The site on this serine/threonine-protein kinase from Mycobacteriales is chemically mixed: arginines and aspartates lie among small nonpolar residues, across strands, helices and loops. A binder has to cover the nonpolar surface while giving any polar group it buries a partner. Here the binder is a nanobody (VHH), numbered sequentially along its chain, as is the target. All structures and outcomes come from computation, with no assay behind them.

Target sequence: MGERGSLAAGQVIGGYTVIRTLGAGGMGTVYLVAHPRLPRHQALKVLSSALGGDPSFRERFRREADLAARLDHPNIVSVQDAGVDGDVMWIAMQYVDGTDTAAMLRDADGPLPAGTVVEIIAQVAAALDYAHAKGTLHRDVKPANILVVAPASDVRGPVGALPVPRALIGDFGVARLLSETTDLTGTGNMIGTLAYAAPEMFSGAPLTPAVDVYALAARCTNYSVAHRCSQRLISSR

Starting nanobody: DVQLVESGGGLVQPGGSLRLSCAASESSIEIYSIAWYRQGPGEQRELVAVINGKRNTAYADSVKGRFTISRDNAKNMVYLLMSNLRPEDTAVYYCNRPYRKPWGQGTQVTVSS

The predicted pose of the binder on its target:
Amino acid sequence: MGERGSLAAGQVIGGYTVIRTLGAGGMGTVYLVAHPRLPRHQALKVLSSALGGDPSFRERFRREADLAARLDHPNIVSVQDAGVDGDVMWIAMQYVDGTDTAAMLRDADGPLPAGTVVEIIAQVAAALDYAHAKGTLHRDVKPANILVVAPASDVRGPVGALPVPRALIGDFGVARLLSETTDLTGTGNMIGTLAYAAPEMFSGAPLTPAVDVYALAARCTNYSVAHRCSQRLISSR
Amino acid sequence: DVQLVESGGGLVQPGGSLRLSCAASESSIEIYSIAWYRQGPGEQRELVAVINGKRNTAYADSVKGRFTISRDNAKNMVYLLMSNLRPEDTAVYYCNRPYRKPWGQGTQVTVSS
Repeated sequence: MGERGSLAAGQVIGGYTVIRTLGAGGMGTVYLVAHPRLPRHQALKVLSSALGGDPSFRERFRREADLAARLDHPNIVSVQDAGVDGDVMWIAMQYVDGTDTAAMLRDADGPLPAGTVVEIIAQVAAALDYAHAKGTLHRDVKPANILVVAPASDVRGPVGALPVPRALIGDFGVARLLSETTDLTGTGNMIGTLAYAAPEMFSGAPLTPAVDVYALAARCTNYSVAHRCSQRLISSR
Repeated sequence: DVQLVESGGGLVQPGGSLRLSCAASESSIEIYSIAWYRQGPGEQRELVAVINGKRNTAYADSVKGRFTISRDNAKNMVYLLMSNLRPEDTAVYYCNRPYRKPWGQGTQVTVSS
């Protein structure tokens, strides 16, 4: 692969064939891929190869991927497989046709409609409650990790109105994996994530579900509907 | 990323039919939902119909039973077949991926006798 680690169409990683790039971020690149044996498409997250040579990081990666794969909830992006191909670590997950809430905020002509925001937050809160009951923290709740599915057969409500949004949260456990390496404690990319992080994440104290609730509450402020979202977060506990 | 261009609008009499086309380029639309929207004079843009990658469809109540959205992935096209057209269907019609900007130029549909 080239200098930026971008995979070309037709390239095979973990048995999956790359079709195109879906997005790139600080932790890696997400591709649309074809399954090796079934006629279906998936999203494949390929983590930075710089970390793939570290056996300790690989073991933690495997553990976090296994924990995320056990989560089965309609509002959690399903992790379907994970592995290592040479120094390349990858996670195969369900493909979500839609957008993320960071892109929605960027592309909106003003604040998102309050009903839409409340519904997205309620669904993400339900997903977090489920994961927390299973002992799994997200640790990186942010707009880029909240996906909104494109409208489909569920068009209901007033004529011409968008259907009730369906939201999923992704990237469970990835922040813990990254925070346990020295590269994550001093980078500028961490500053954006740290703007929403609960204070105890900096102290070394054991983390609790409150870190995810704190981050979700910050999203209510980002979306300019803090009062209704706070009411929903309280009732979802 | 995928580029979408609308065509097929025109003047049609009430009760008539018209087929709009949404031509995609730059990337395949196979996995994406594509939607048709419309904006009448002085009105806000409203969702008319949507089709996802698995060909599931949804329609606004105002057009259900009269409009049909379809896709031809081999030609990288999405269509809106409009039947039994009414004056209130007069609008500029746009196709796009849901939640995306920018909007194309659209295609004008005018229903009048």

In the starting model, CDR1 meets the target's R20, L32 and D97, CDR2 lies against its P151–V155 stretch, and CDR3 reaches its T99, M104, D107 and D109. Each trial makes a substitution in the incumbent, the best design so far, and is compared with it.

Under G53→E, predicted binding is worse. The binder's G53, in CDR2, has no steady target contact, and the glutamate variant cannot be placed with confidence. The loop may need glycine's flexibility, or the new negative charge may be unwelcome near the target's D97.

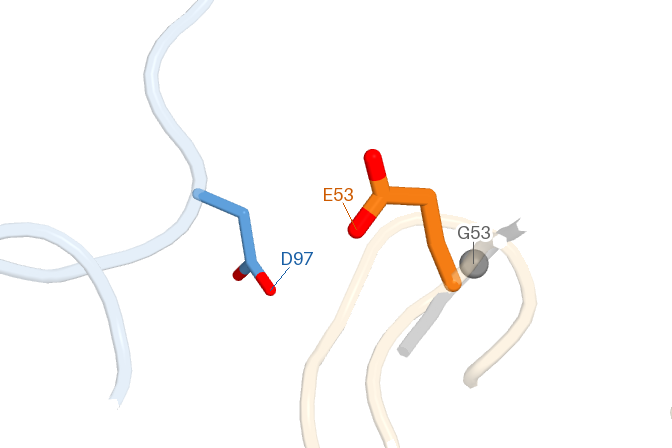
G53→E beside the target's D97, with the old side chain in gray, the new one in orange and target residues in blue. In every panel, a dashed line is a polar contact in that particular model; the text counts only contacts that most of the models share.

Swap in S33→T and the binder is expected to bind about as well as the incumbent. Serine at this CDR1 position hydrogen-bonds to the target's D97 through both backbone and side chain. Threonine keeps those bonds and adds packing on the target's A150. The pose shifts: the binder's L47 meets the target's L162, the binder's R97 pairs with D97 but nears the like-charged R20, and the binder's K101 loses its bond to the target's D107 backbone. These changes may cancel out.

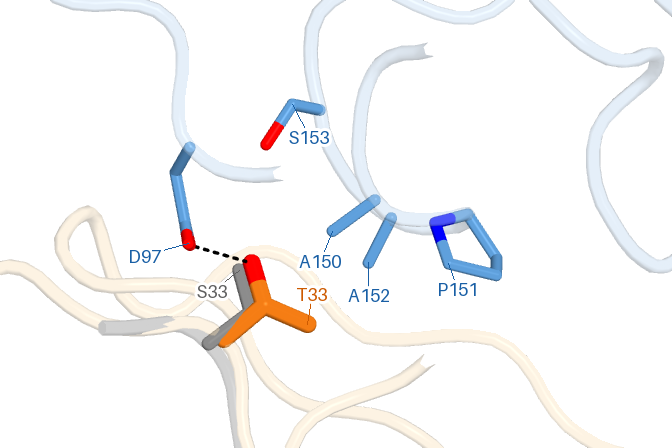
S33→T with the target's D97 and A150–S153.

According to the prediction, the A58→Y variant binds much like the incumbent. In CDR2, alanine rests on the target's S153 and V155, whereas tyrosine lies against P163. The ring seems to trade one small patch for another.

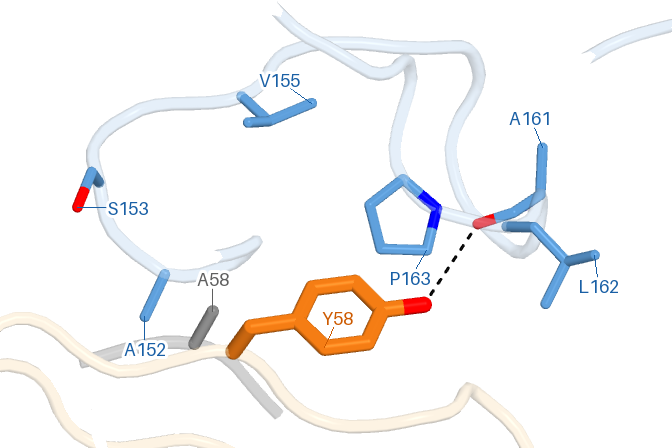
A58→Y with the target's S153, V155 and P163.

For Y99→L, the predicted verdict is an impaired binder. The binder's Y99, in CDR3, nestles against the target's T99, M104, V148 and P151, and with leucine no reliable pose emerges. Leucine is nonpolar too, but it probably cannot span this surface as a long, flat ring does.

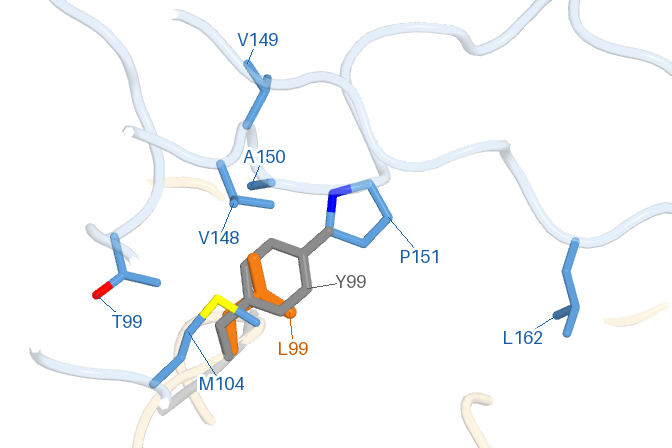
Y99→L among the target's T99, M104, V148 and P151.

A58→R is predicted to do little to binding. In place of alanine's contacts with the target's S153 and V155, arginine hydrogen-bonds to the backbone of P151, D154, P158 and A161 and leans on A152 and P163. The pose moves, bringing the binder's L47 to the target's L162 and its N52 to the target's A152 and S153. The added bonds may only repay the cost of stripping water from a long, charged side chain and holding it still.

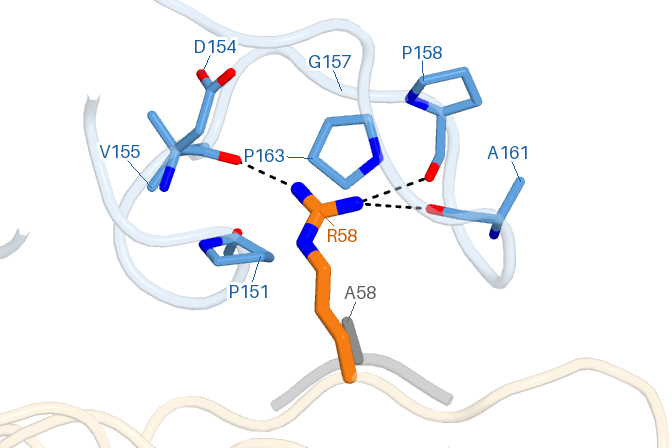
A58→R with the target's P151, D154, P158, A161 and P163.

On this prediction, S28→T leaves binding about the same. The backbone of the binder's S28, in CDR1, hydrogen-bonds to the target's R20, while threonine only grazes I19 and R20. That bond appears to contribute little.

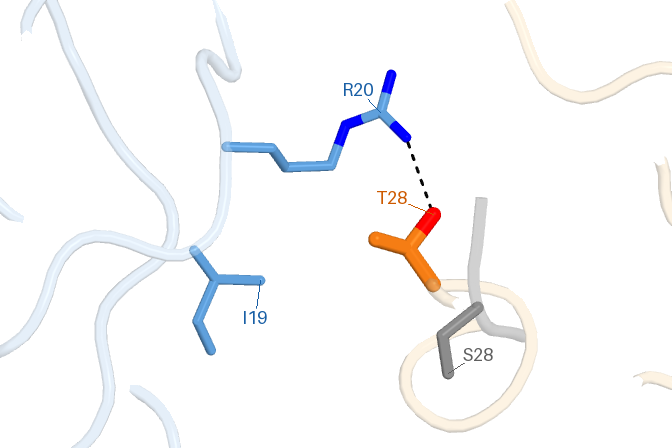
S28→T beside the target's I19 and R20.

Under R100→N, modelled binding is weaker. The CDR3 arginine donates a hydrogen bond to the backbone of the target's G98, and the asparagine variant has no dependable placement. Asparagine can also donate hydrogen bonds, so the missing length or charge is the likelier cause.

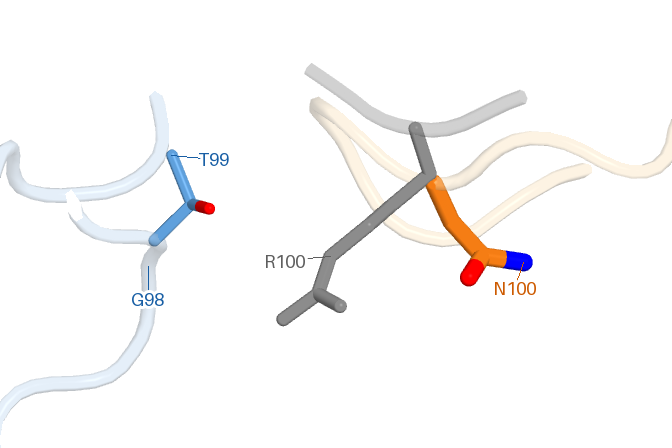
R100→N beside the target's G98 and T99.

Swap in Y59→R and the result is a stronger predicted binder, which becomes the incumbent. Tyrosine at this CDR2 position only brushes the target's V155, and arginine makes no lasting contact in this model. The contacts do not explain the gain.

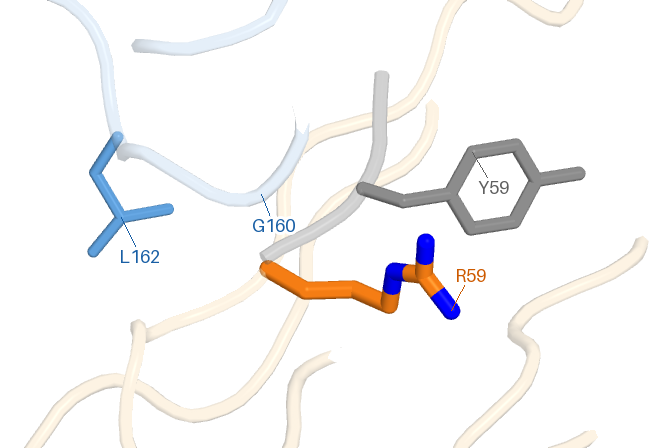
Y59→R near the target's G160 and L162.

According to the prediction, the N56→K variant binds far worse than the incumbent. The binder's N56, in CDR2, makes only glancing contact with the target's A152, yet lysine leaves the docking uncertain. Asparagine may help shape the loop, or lysine may bring its charge too near the target's R156.

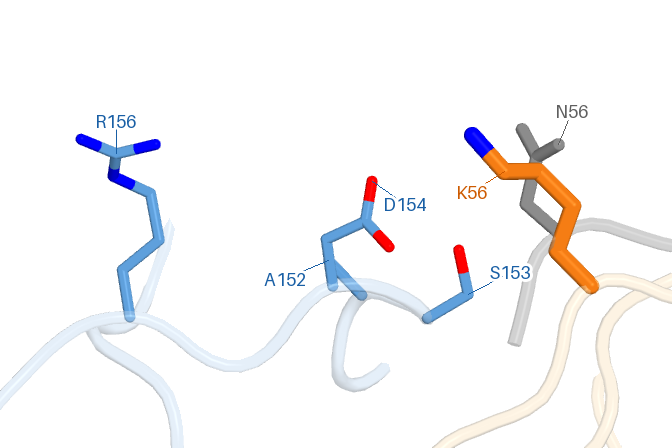
N56→K with the target's A152, S153, D154 and R156.

For Y32→K, the computed verdict is weaker binding. The CDR1 tyrosine hydrogen-bonds to the target's R20, and the lysine variant yields no trustworthy complex. A neutral ring with a hydroxyl suits an arginine neighbor, whereas another positive charge would probably repel it.

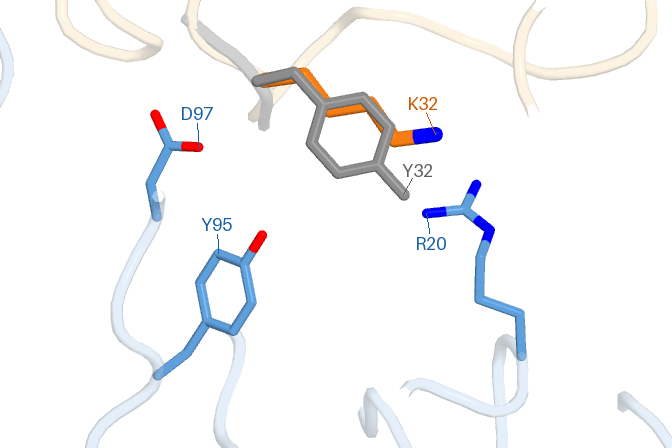
Y32→K, laid onto the earlier design's pose, with the target's R20, Y95 and D97.

S33→I is predicted to reduce binding. The binder's serine bonds to the target's D97, and with isoleucine the model does not settle on a pose. Threonine is also branched and is tolerated here, so the trouble is probably isoleucine's missing hydroxyl, its extra bulk, or both.

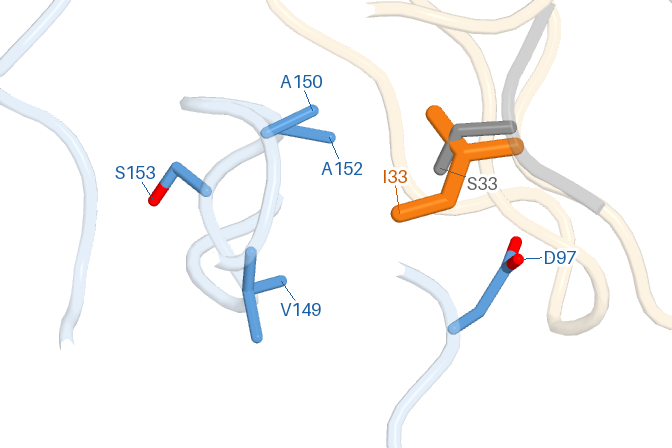
S33→I with the target's D97, V149 and A150.

On this prediction, R100→S makes binding weaker. Arginine's bond to the backbone of the target's G98 disappears, and serine finds no consistent partner. New packing of the binder's L47 on the target's P151 does not compensate. As with asparagine, a shorter, neutral side chain seems a poor stand-in.

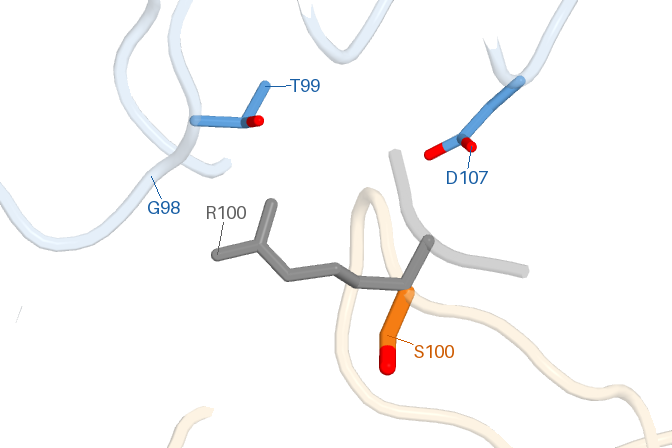
R100→S with the target's G98, T99 and D107.

Under S33→F, predicted binding is far worse. Serine's hydroxyl, a partner for the target's D97, gives way to a large nonpolar ring, and the variant cannot be docked convincingly. The decline from threonine through isoleucine to phenylalanine suggests a cramped, polar spot.

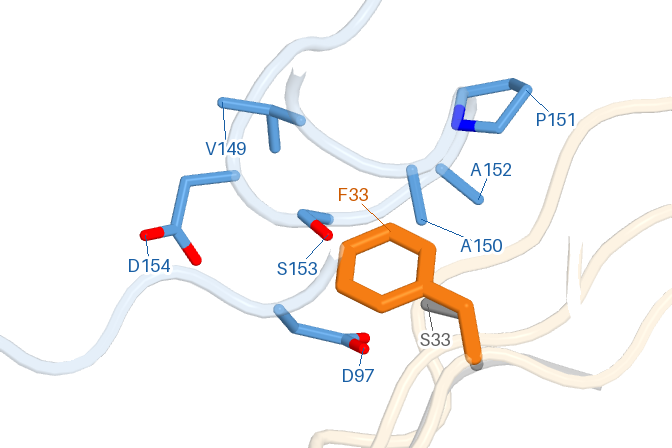
S33→F, laid onto the earlier design's pose, with the target's D97 and V149–D154.

Swap in R97→L and the binder is expected to bind far more weakly. The binder's R97, in CDR3, is only in light contact with the target's D97 and G98, but the leucine variant has no well-defined pose. So little contact does not account for the loss. Arginine may offset the aspartate's charge or support the shape of CDR3.

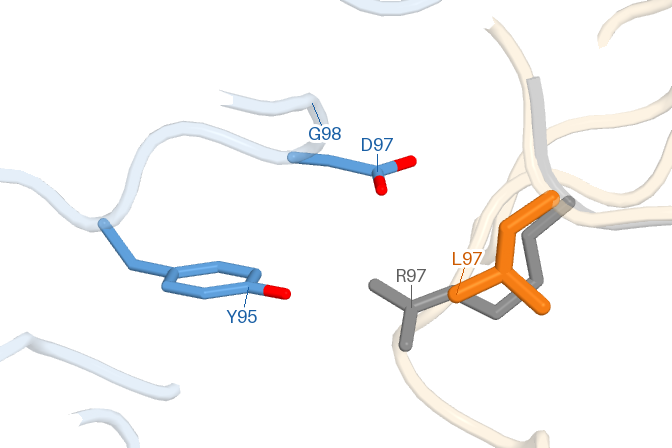
R97→L with the target's Y95, D97 and G98.

According to the prediction, the K101→G variant binds better than the incumbent, and it takes over. The CDR3 lysine lies against the target's D107, bonds to its backbone and forms a salt bridge with D109. Glycine bonds to D107 through its own backbone, and the binder's framework R45 picks up the bridge to D109. The binder's R100 leaves the target's G98 to rest on T99, near the like-charged R106, so the G98 bond is evidently dispensable. Removing the side chain may let the loop seat better while another residue meets the acid.

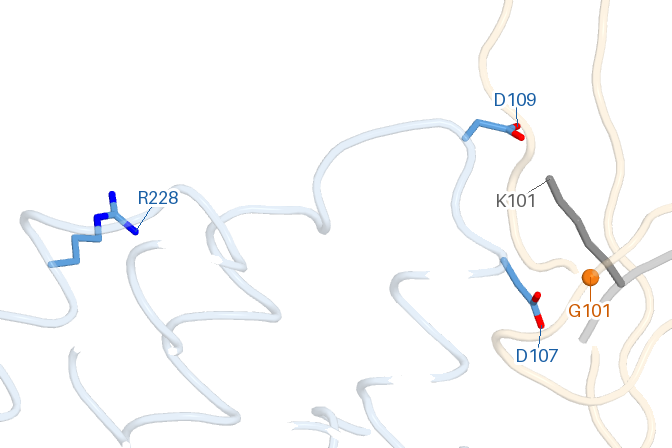
K101→G with the target's D107 and D109.

For I31→T, the predicted verdict is a greatly improved binder, and it replaces the incumbent. In CDR1, isoleucine packs against the target's L32 and Y95. Threonine keeps L32 and hydrogen-bonds to the target's R20 through backbone and side chain. In CDR2, the binder's N52 gains a bond to the target's S153, N56 settles on P158, and T57 pairs backbone to backbone with P158. The binder's S33 loses its backbone bond to the target's D97. Threonine's methyl and hydroxyl plausibly suit a spot between a leucine and an arginine, though the tighter CDR2 fit may also contribute.

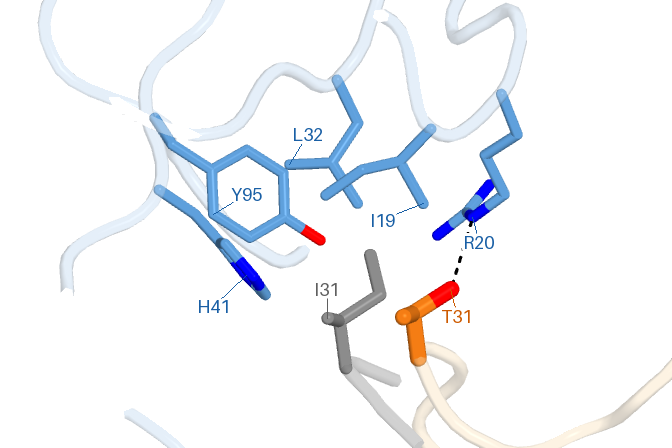
I31→T with the target's R20, L32 and Y95.

The best design overall carries I31→T/Y59→R/K101→G. Its interface is confidently modelled, and it is predicted to bind far better than the starting nanobody.

Final nanobody: DVQLVESGGGLVQPGGSLRLSCAASESSIETYSIAWYRQGPGEQRELVAVINGKRNTARADSVKGRFTISRDNAKNMVYLLMSNLRPEDTAVYYCNRPYRGPWGQGTQVTVSS

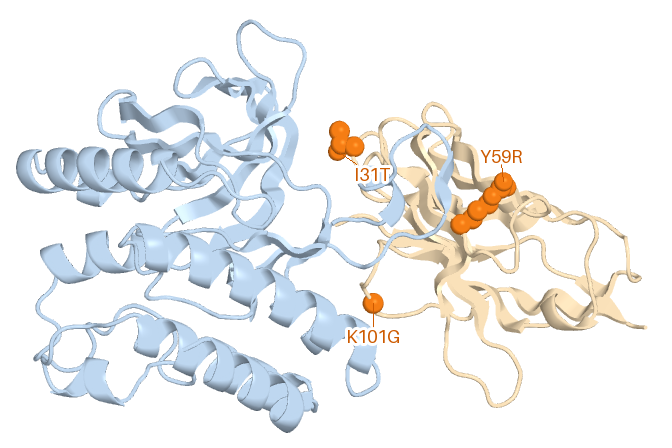
The whole final complex, with the target in pale blue, the binder in pale orange and the side chains that differ from the start as orange spheres.

In CDR1, the predictions favor neutral, hydroxyl-bearing side chains: threonine at binder position 31 for the target's R20 and L32, tyrosine at 32 against R20, and serine or threonine at 33 for D97. In CDR3, they favor keeping the binder's Y99 on the target's T99, M104, V148 and P151, along with arginine at 97 and 100, the latter forming a salt bridge with the target's D107 in the final model. Glycine is preferred to lysine at 101, with the binder's R45 serving the target's D109.

In CDR2, the favored design keeps G53 and N56, while its T57 and R59 pair backbone to backbone with the target's P158–L162 stretch. Position 58 accepts quite different side chains, and 28 accepts threonine, without predicted gain. The predictions argue against lysine at 32 or 56, glutamate at 53, bulky nonpolar residues at 33, leucine at 97 or 99, and short neutral residues at 100.